Client: The target is an HU domain-containing protein from Bacteroidales, possibly just one domain of it: MSILYKTTRFADTFTGNKETNVRVQLLSWDTLDTKAFVEYLADKNNLSKGDTYKNLTMVLEGIEAVLKNGNILNLDDFGSFSLNGSFCKDKQPGENHRAESIEIKNVVFKAEKQLKKRIATAGFEKYNPERHNKRKY

The starting antibody Fv is: VH: EVQLVQSGAEVKKPGSSVKVSCKASGGTFSRKLLSWVRQAPGQGLEWMGVINLISGLANYAQKFQGRVTITADESTSTAYMELSSLRSEDTAVYYCARSKSSDFDLASWGQGTLVTVSS VL: NFMLTQPHSVSESPGKTVTISCTRSSGNIDSNYVQWYQQRPGSAPTTVIYEDNKRPSGVPDRFSGSIDSSSNSASLTISGLKTEDEADYYCQSDPLSERLAVFGGGTKLTVL

Co-folded model of the target and the binder:
């Protein structure tokens, strides 16, 4: 199964040049929640849903624990997890910056280039209503 | 609770096409997956395909690939199944069914549409 | 690809208990959720069990579902049988890796 995409052409009103004004959008079939992901993994690997759920939970809790200990988690050939911090919004700029003024802004995932390359091996296919969906507008 | 109301029975000749509709009432249609399932007289249930009502993308059982088209019109809360190149073995009751919590827990079913293919 | 095999028919007396089996031909029954549908003559199917063993609202607790990994099968058990339980029953599972729904062949339950 290829990754579906569509393109949209638009005019550049600033220069009037249309030749390079094409956007691409990758399309998604669905959004899987945890239950669906566990069923997918169990089915693909001929495992029980229960065992698969326990293994997934162990991994997720492990990621949380590694970050709580102040580490970066780098998963070989996949990507890394790290923390991004910020000041709490109820603190004034220029004040004494103690620990209580710090909050987690984000947990950041950065994909390795090899992961992106492996995903792209699925190939791309332009959306065609006759083959995929005959949606009317 | 959403009710699914299907179009009426049809009689068709071999080689023609049929288009069955499925309208959601009492709520919006466009939240989850909708499947089409058929049942030949005296036979079991057979899954035909599914549409994701949010993305508008469909997937078809291999047996029906090339003959079936599943679409939806969000403005009218109506899904459609079109089956082409009809044969006598396509005589069946055609159901639409909506999933709820998993992809294929078919929680709500339409009343069914009898399609008879005879020369 | 797998198939789900059900007995063609079962019968039992009112007040008794019946179990309808659903055996998966390949892969692991525990890998995917199993649903059970009831279909009375001339009517659309209705769900009596979803996600292996859960009952929708309005389904009596005398309906229960179970999974047996050793026989690679699912079961629908109906206790305290009533004449209104006379129907066709279908099991169904969904291999998400193939985006398919697979139905069993159906079982006709007769309550004598």

What is the site like?

Consultant: It centres on a helical stretch of the target, where Lys35, Glu39 and Asp43 mix with Ala36 and Tyr40. Trp29 and Asp30 lie in a loop before it, and Asn46 through Lys49 follow. The starting antibody has no reliable placement. All structures and outcomes here come from a prediction model, with nothing measured experimentally. Binder residues are marked HC or LC, for heavy or light chain, and numbered sequentially along each; unmarked residues are the target's.

Client: What does HC Gly56 to Gln do, in CDR-H2?

Consultant: Predicted binding is weaker than for the start, which remains the running best. Losing glycine may restrict the loop, but neither version is placed reliably enough to tell.

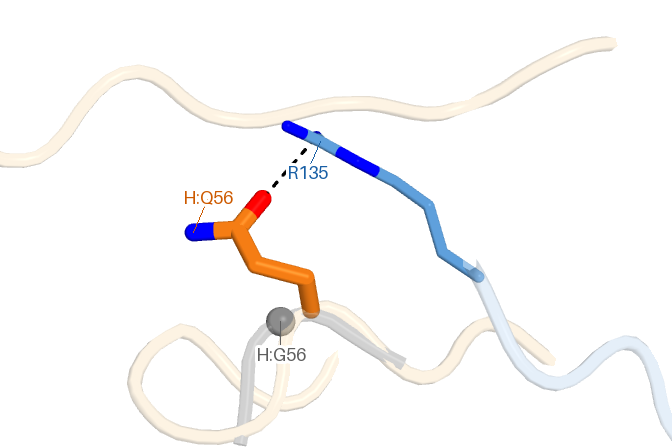
HC Gly56 to Gln near Arg135, with the old binder laid onto the new pose, the old residue gray, the new orange and the target blue. Here and below, any dashes link polar atoms that lie close in one sampled model; the text follows the consensus of the predictions, so the two can differ.

Client: And HC Ala58 to Thr, in the same loop?

Consultant: That is expected to hurt. Threonine adds a branch and a hydroxyl, but with both poses uncertain, the cause is unclear.

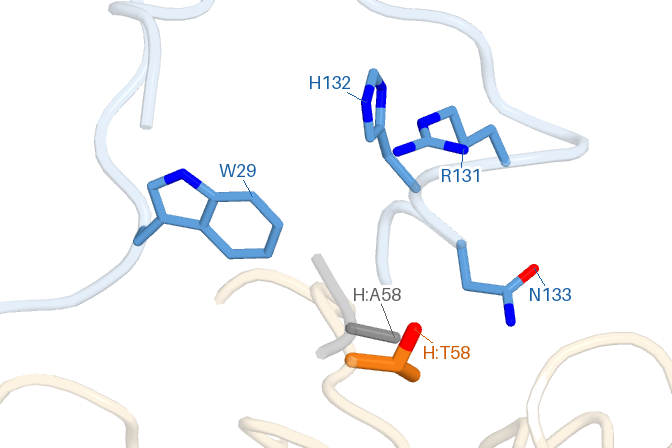
HC Ala58 to Thr, with Trp29, Arg131, His132 and Asn133.

Client: What about its neighbour, HC Leu57 to Thr?

Consultant: This mutant is expected to be a weaker binder. The loss of hydrophobic surface might matter, though there are no dependable contacts to compare.

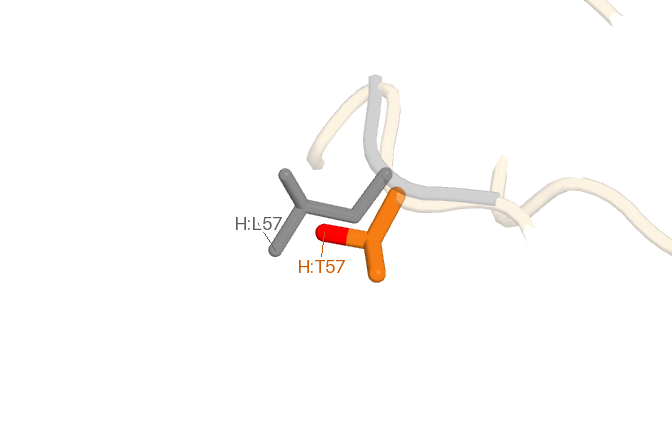
HC Leu57 to Thr, with the old binder overlaid on the new pose and no target residue close enough to draw.

Client: How does LC Glu51 to Gln fare, in CDR-L2?

Consultant: It is predicted to be damaging. Glutamine has a similar shape but is neutral, hinting that the charge is useful. Neither pose is firm enough to identify a partner.

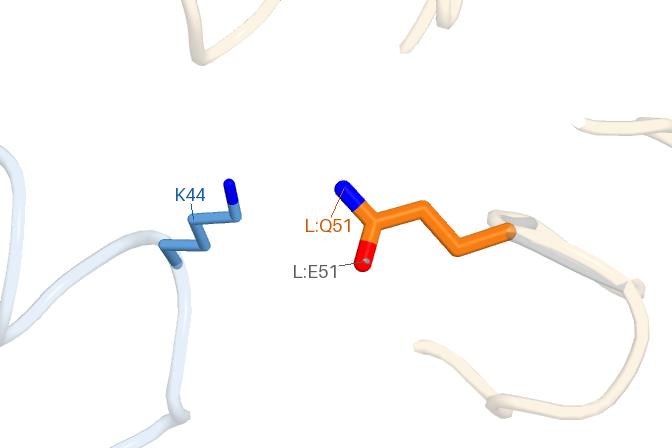
LC Glu51 to Gln near Lys44, with the old binder overlaid on the new pose.

Client: Back in CDR-H2, what about HC Asn59 to Ser?

Consultant: Predicted binding is weaker. An amide gives way to a shorter hydroxyl side chain, but the placement stays too uncertain to explain the result.

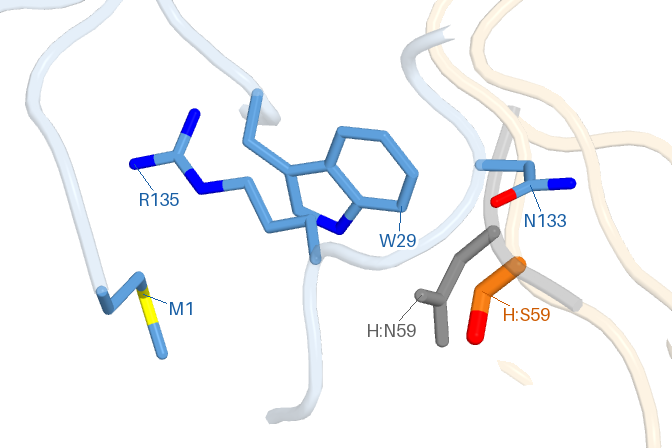
HC Asn59 to Ser, with Met1, Trp29, Asn133 and Arg135.

Client: And LC Ser31 to Trp, in CDR-L1?

Consultant: The substitution is expected to hurt. A bulky ring may not fit where a small polar group sits, although without a trustworthy pose that is conjecture.

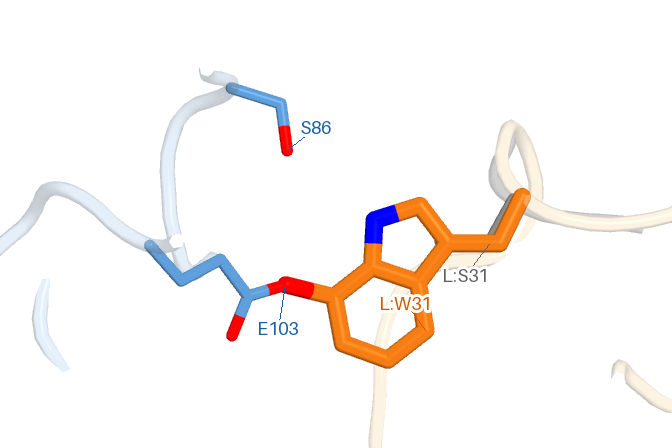
LC Ser31 to Trp near Ser86 and Glu103, with the old binder overlaid on the new pose.

Client: Next to it, what does LC Asp30 to Val do?

Consultant: It is predicted to be damaging, so the start is still the running best. Valine trades a charge for a branched hydrocarbon; neither version offers reliable contacts to show why that matters.

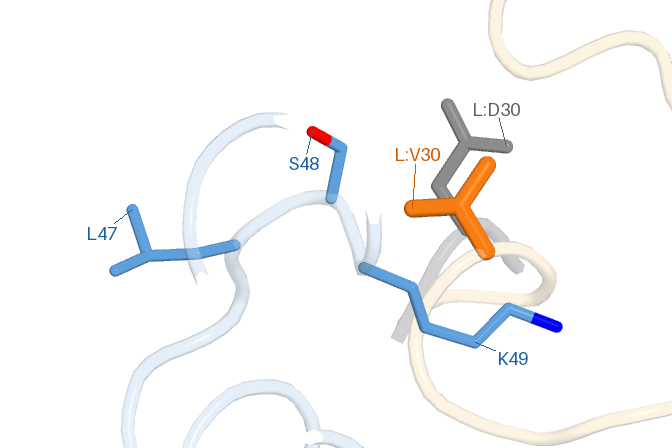
LC Asp30 to Val, with Leu47, Ser48 and Lys49.

Client: What happens with HC Asp103 to Leu, in CDR-H3?

Consultant: Predicted binding is stronger, and this mutant becomes the running best. The antibody now takes a credible pose, in which the leucine only grazes Asp30. With so little direct contact, the benefit may come from removing a negative charge near an acidic target residue.

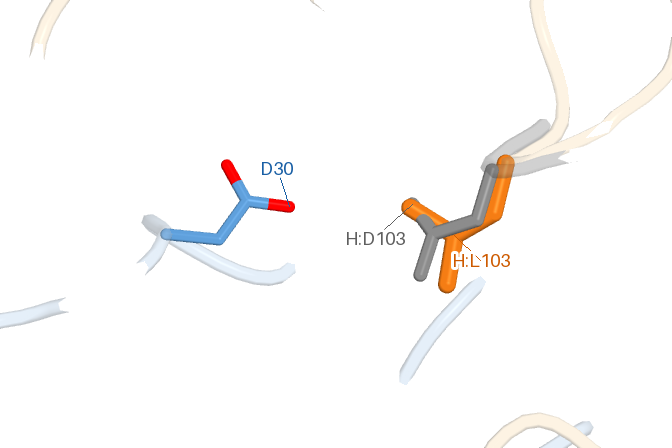
HC Asp103 to Leu, with Asp30.

Client: On that background, what about LC Gly27 to Asn, in CDR-L1?

Consultant: It is predicted to be advantageous and is carried forward. Glycine hardly reaches Asn46, whereas asparagine rests against it, plausibly giving that polar loop residue a suitable partner. Elsewhere, HC Ser101 gains a hydrogen bond to Lys35, which may also contribute.

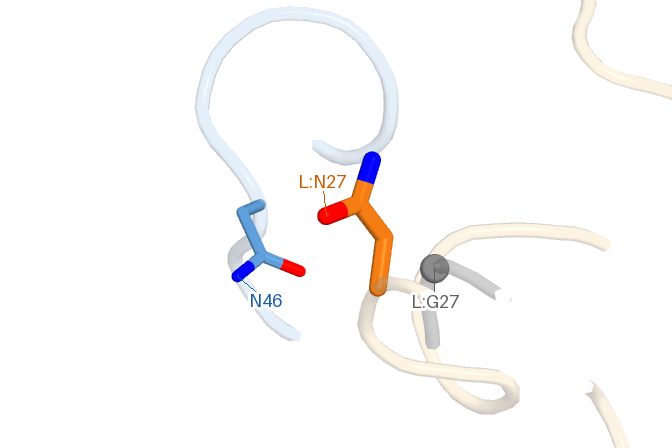
LC Gly27 to Asn, with Asn46.

Client: And LC Arg99 to Phe, in CDR-L3?

Consultant: This is predicted to be tolerated, with no clear change, so the running best keeps arginine. Both side chains lie against Trp29, suggesting that covering the ring matters more than charge here. HC Val50 also comes into contact with Trp29, without evident benefit.

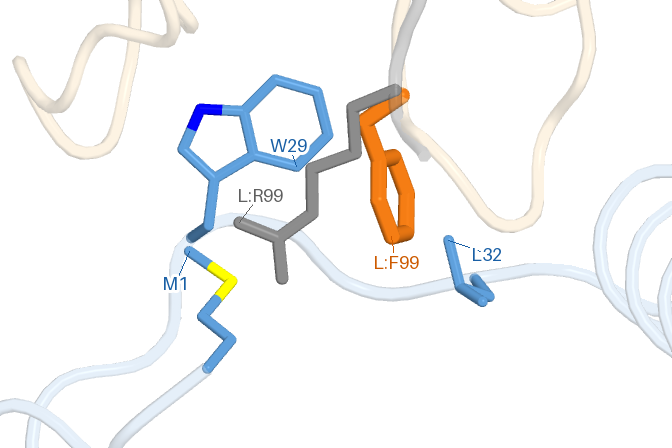
LC Arg99 to Phe, with Met1, Trp29 and Leu32.

Client: Returning to CDR-L2, what does LC Glu51 to Tyr do?

Consultant: Predicted binding is far weaker. In the running best, the glutamate forms a salt bridge with Lys35; with tyrosine, the antibody can no longer be placed reliably. Both tyrosine and the earlier glutamine remove the negative charge, so that is probably what this position needs. Tyrosine's bulk may add to the cost.

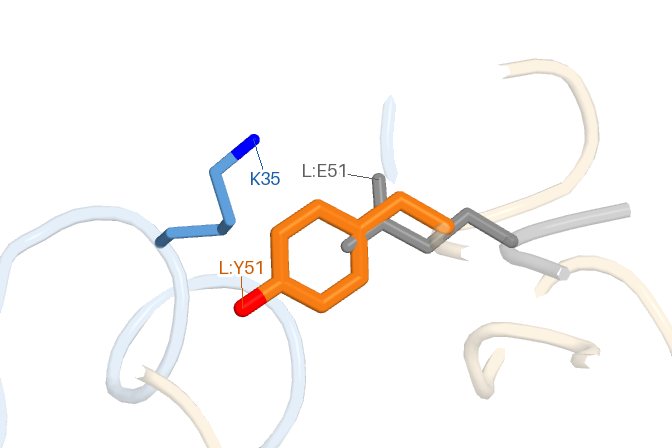
LC Glu51 to Tyr, with Lys35.

Client: How about LC Tyr33 to Phe, in CDR-L1?

Consultant: Predicted binding is about the same, and tyrosine stays. Either ring nestles against Lys35, Glu39 and Lys49, and the backbone hydrogen bond to Glu39 survives. LC Asn32 picks up some packing against Glu39. The hydroxyl appears dispensable.

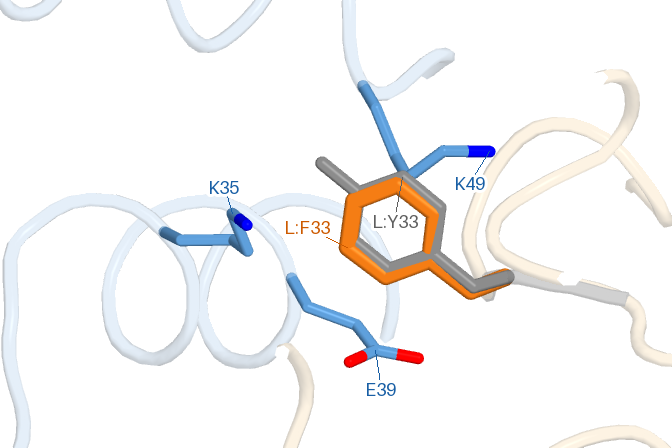
LC Tyr33 to Phe, with Lys35, Glu39 and Lys49.

Client: What about LC Ser97 to Gly, in CDR-L3?

Consultant: That mutant is expected to be a weaker binder and is set aside. Serine sits against Tyr40 and hydrogen bonds to Asp43 through both backbone and side chain. Glycine loses those bonds and only brushes Tyr40, while the bond from HC Ser101 to Lys35 also disappears. The missing hydroxyl and a looser loop could account for this.

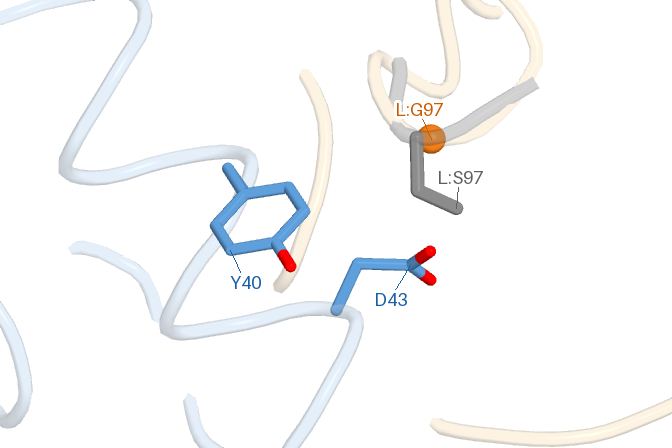
LC Ser97 to Gly, with Tyr40 and Asp43.

Client: And LC Asn32 to Ser, in CDR-L1?

Consultant: It is expected to hurt, so asparagine stays. Asparagine hydrogen bonds to Glu39 and leans on Asp43, while serine retains only the backbone bond to Lys49. Further off, LC Ser31 loses its bonds to the backbones of Ala42 and Leu47, and HC Ser101 loses its bond to Lys35. Serine seems too short to reach the acidic pair and steady the surrounding contacts.

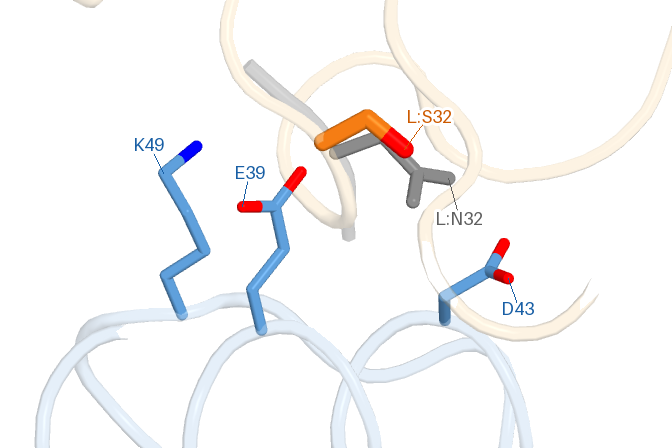
LC Asn32 to Ser, with Glu39, Asp43 and Lys49.

Client: What does LC Pro95 to Leu do, in CDR-L3?

Consultant: Predicted binding is much stronger, making this the running best. Proline makes only glancing contact with Asp43, whereas leucine packs against it, and LC Asn32 gains a hydrogen bond to the same residue. Leucine is no natural partner for a carboxylate, so better shape fit or release of proline's backbone constraint is the likelier reason. The gain comes despite LC Asp94 now sitting near the like-charged Asp43 and LC Ser31 losing its bond to the Ala42 backbone.

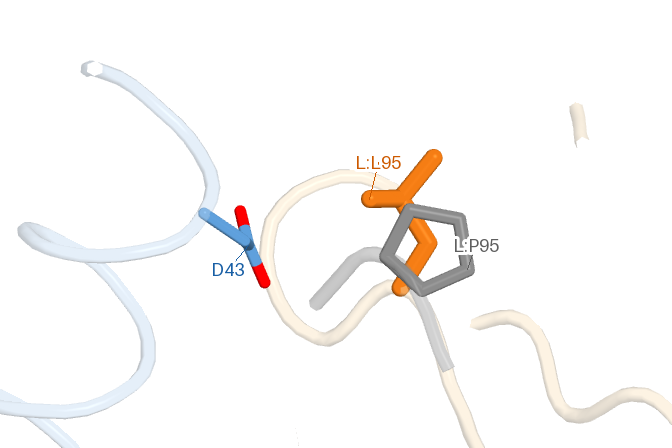
LC Pro95 to Leu, with Asp43.

Client: Which design is best overall?

Consultant: The one combining HC Asp103 to Leu, LC Gly27 to Asn and LC Pro95 to Leu. It has a confidently modelled interface and is expected to be a far stronger binder than the start: VH: EVQLVQSGAEVKKPGSSVKVSCKASGGTFSRKLLSWVRQAPGQGLEWMGVINLISGLANYAQKFQGRVTITADESTSTAYMELSSLRSEDTAVYYCARSKSSLFDLASWGQGTLVTVSS VL: NFMLTQPHSVSESPGKTVTISCTRSSNNIDSNYVQWYQQRPGSAPTTVIYEDNKRPSGVPDRFSGSIDSSSNSASLTISGLKTEDEADYYCQSDLLSERLAVFGGGTKLTVL

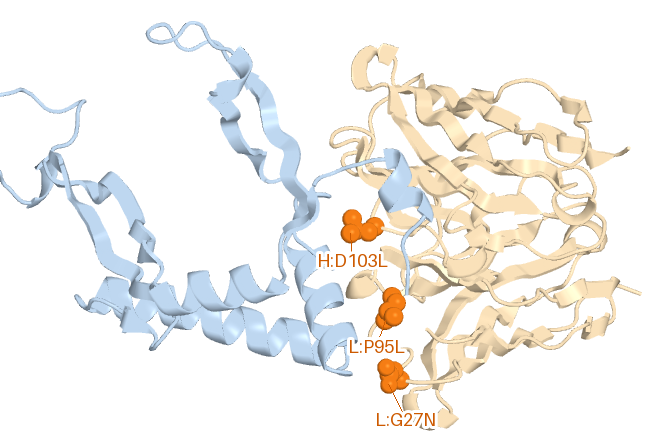
The whole final complex, with the target pale blue, the binder pale orange and the side chains that differ from the start as orange spheres.

Client: So what does this target want from a binder?

Consultant: The predictions favor neutral hydrogen bonding groups facing Glu39 and Asp43, supplied by LC Asn32 and LC Ser97, with LC Leu95 and LC Leu96 packing along the helix. They favor acids facing the lysines: LC Glu51 pairs with Lys35, and LC Asp52, though never varied, pairs with Lys49. An aromatic ring suits LC position 33, with or without a hydroxyl, and LC Asn27 and LC Asn28 meet Asn46.

Leucine is preferred over aspartate at HC position 103, which rests against Ala36 in the final model. Trp29 is covered by HC Leu33, HC Leu57 and LC position 99, where arginine or phenylalanine serves.

The predictions argue against removing the charge of LC Glu51, shortening LC Asn32 or LC Ser97, or keeping proline at LC position 95. With less structural support, they also favor leaving HC positions 56 to 59, LC Asp30 and LC Ser31 as they are.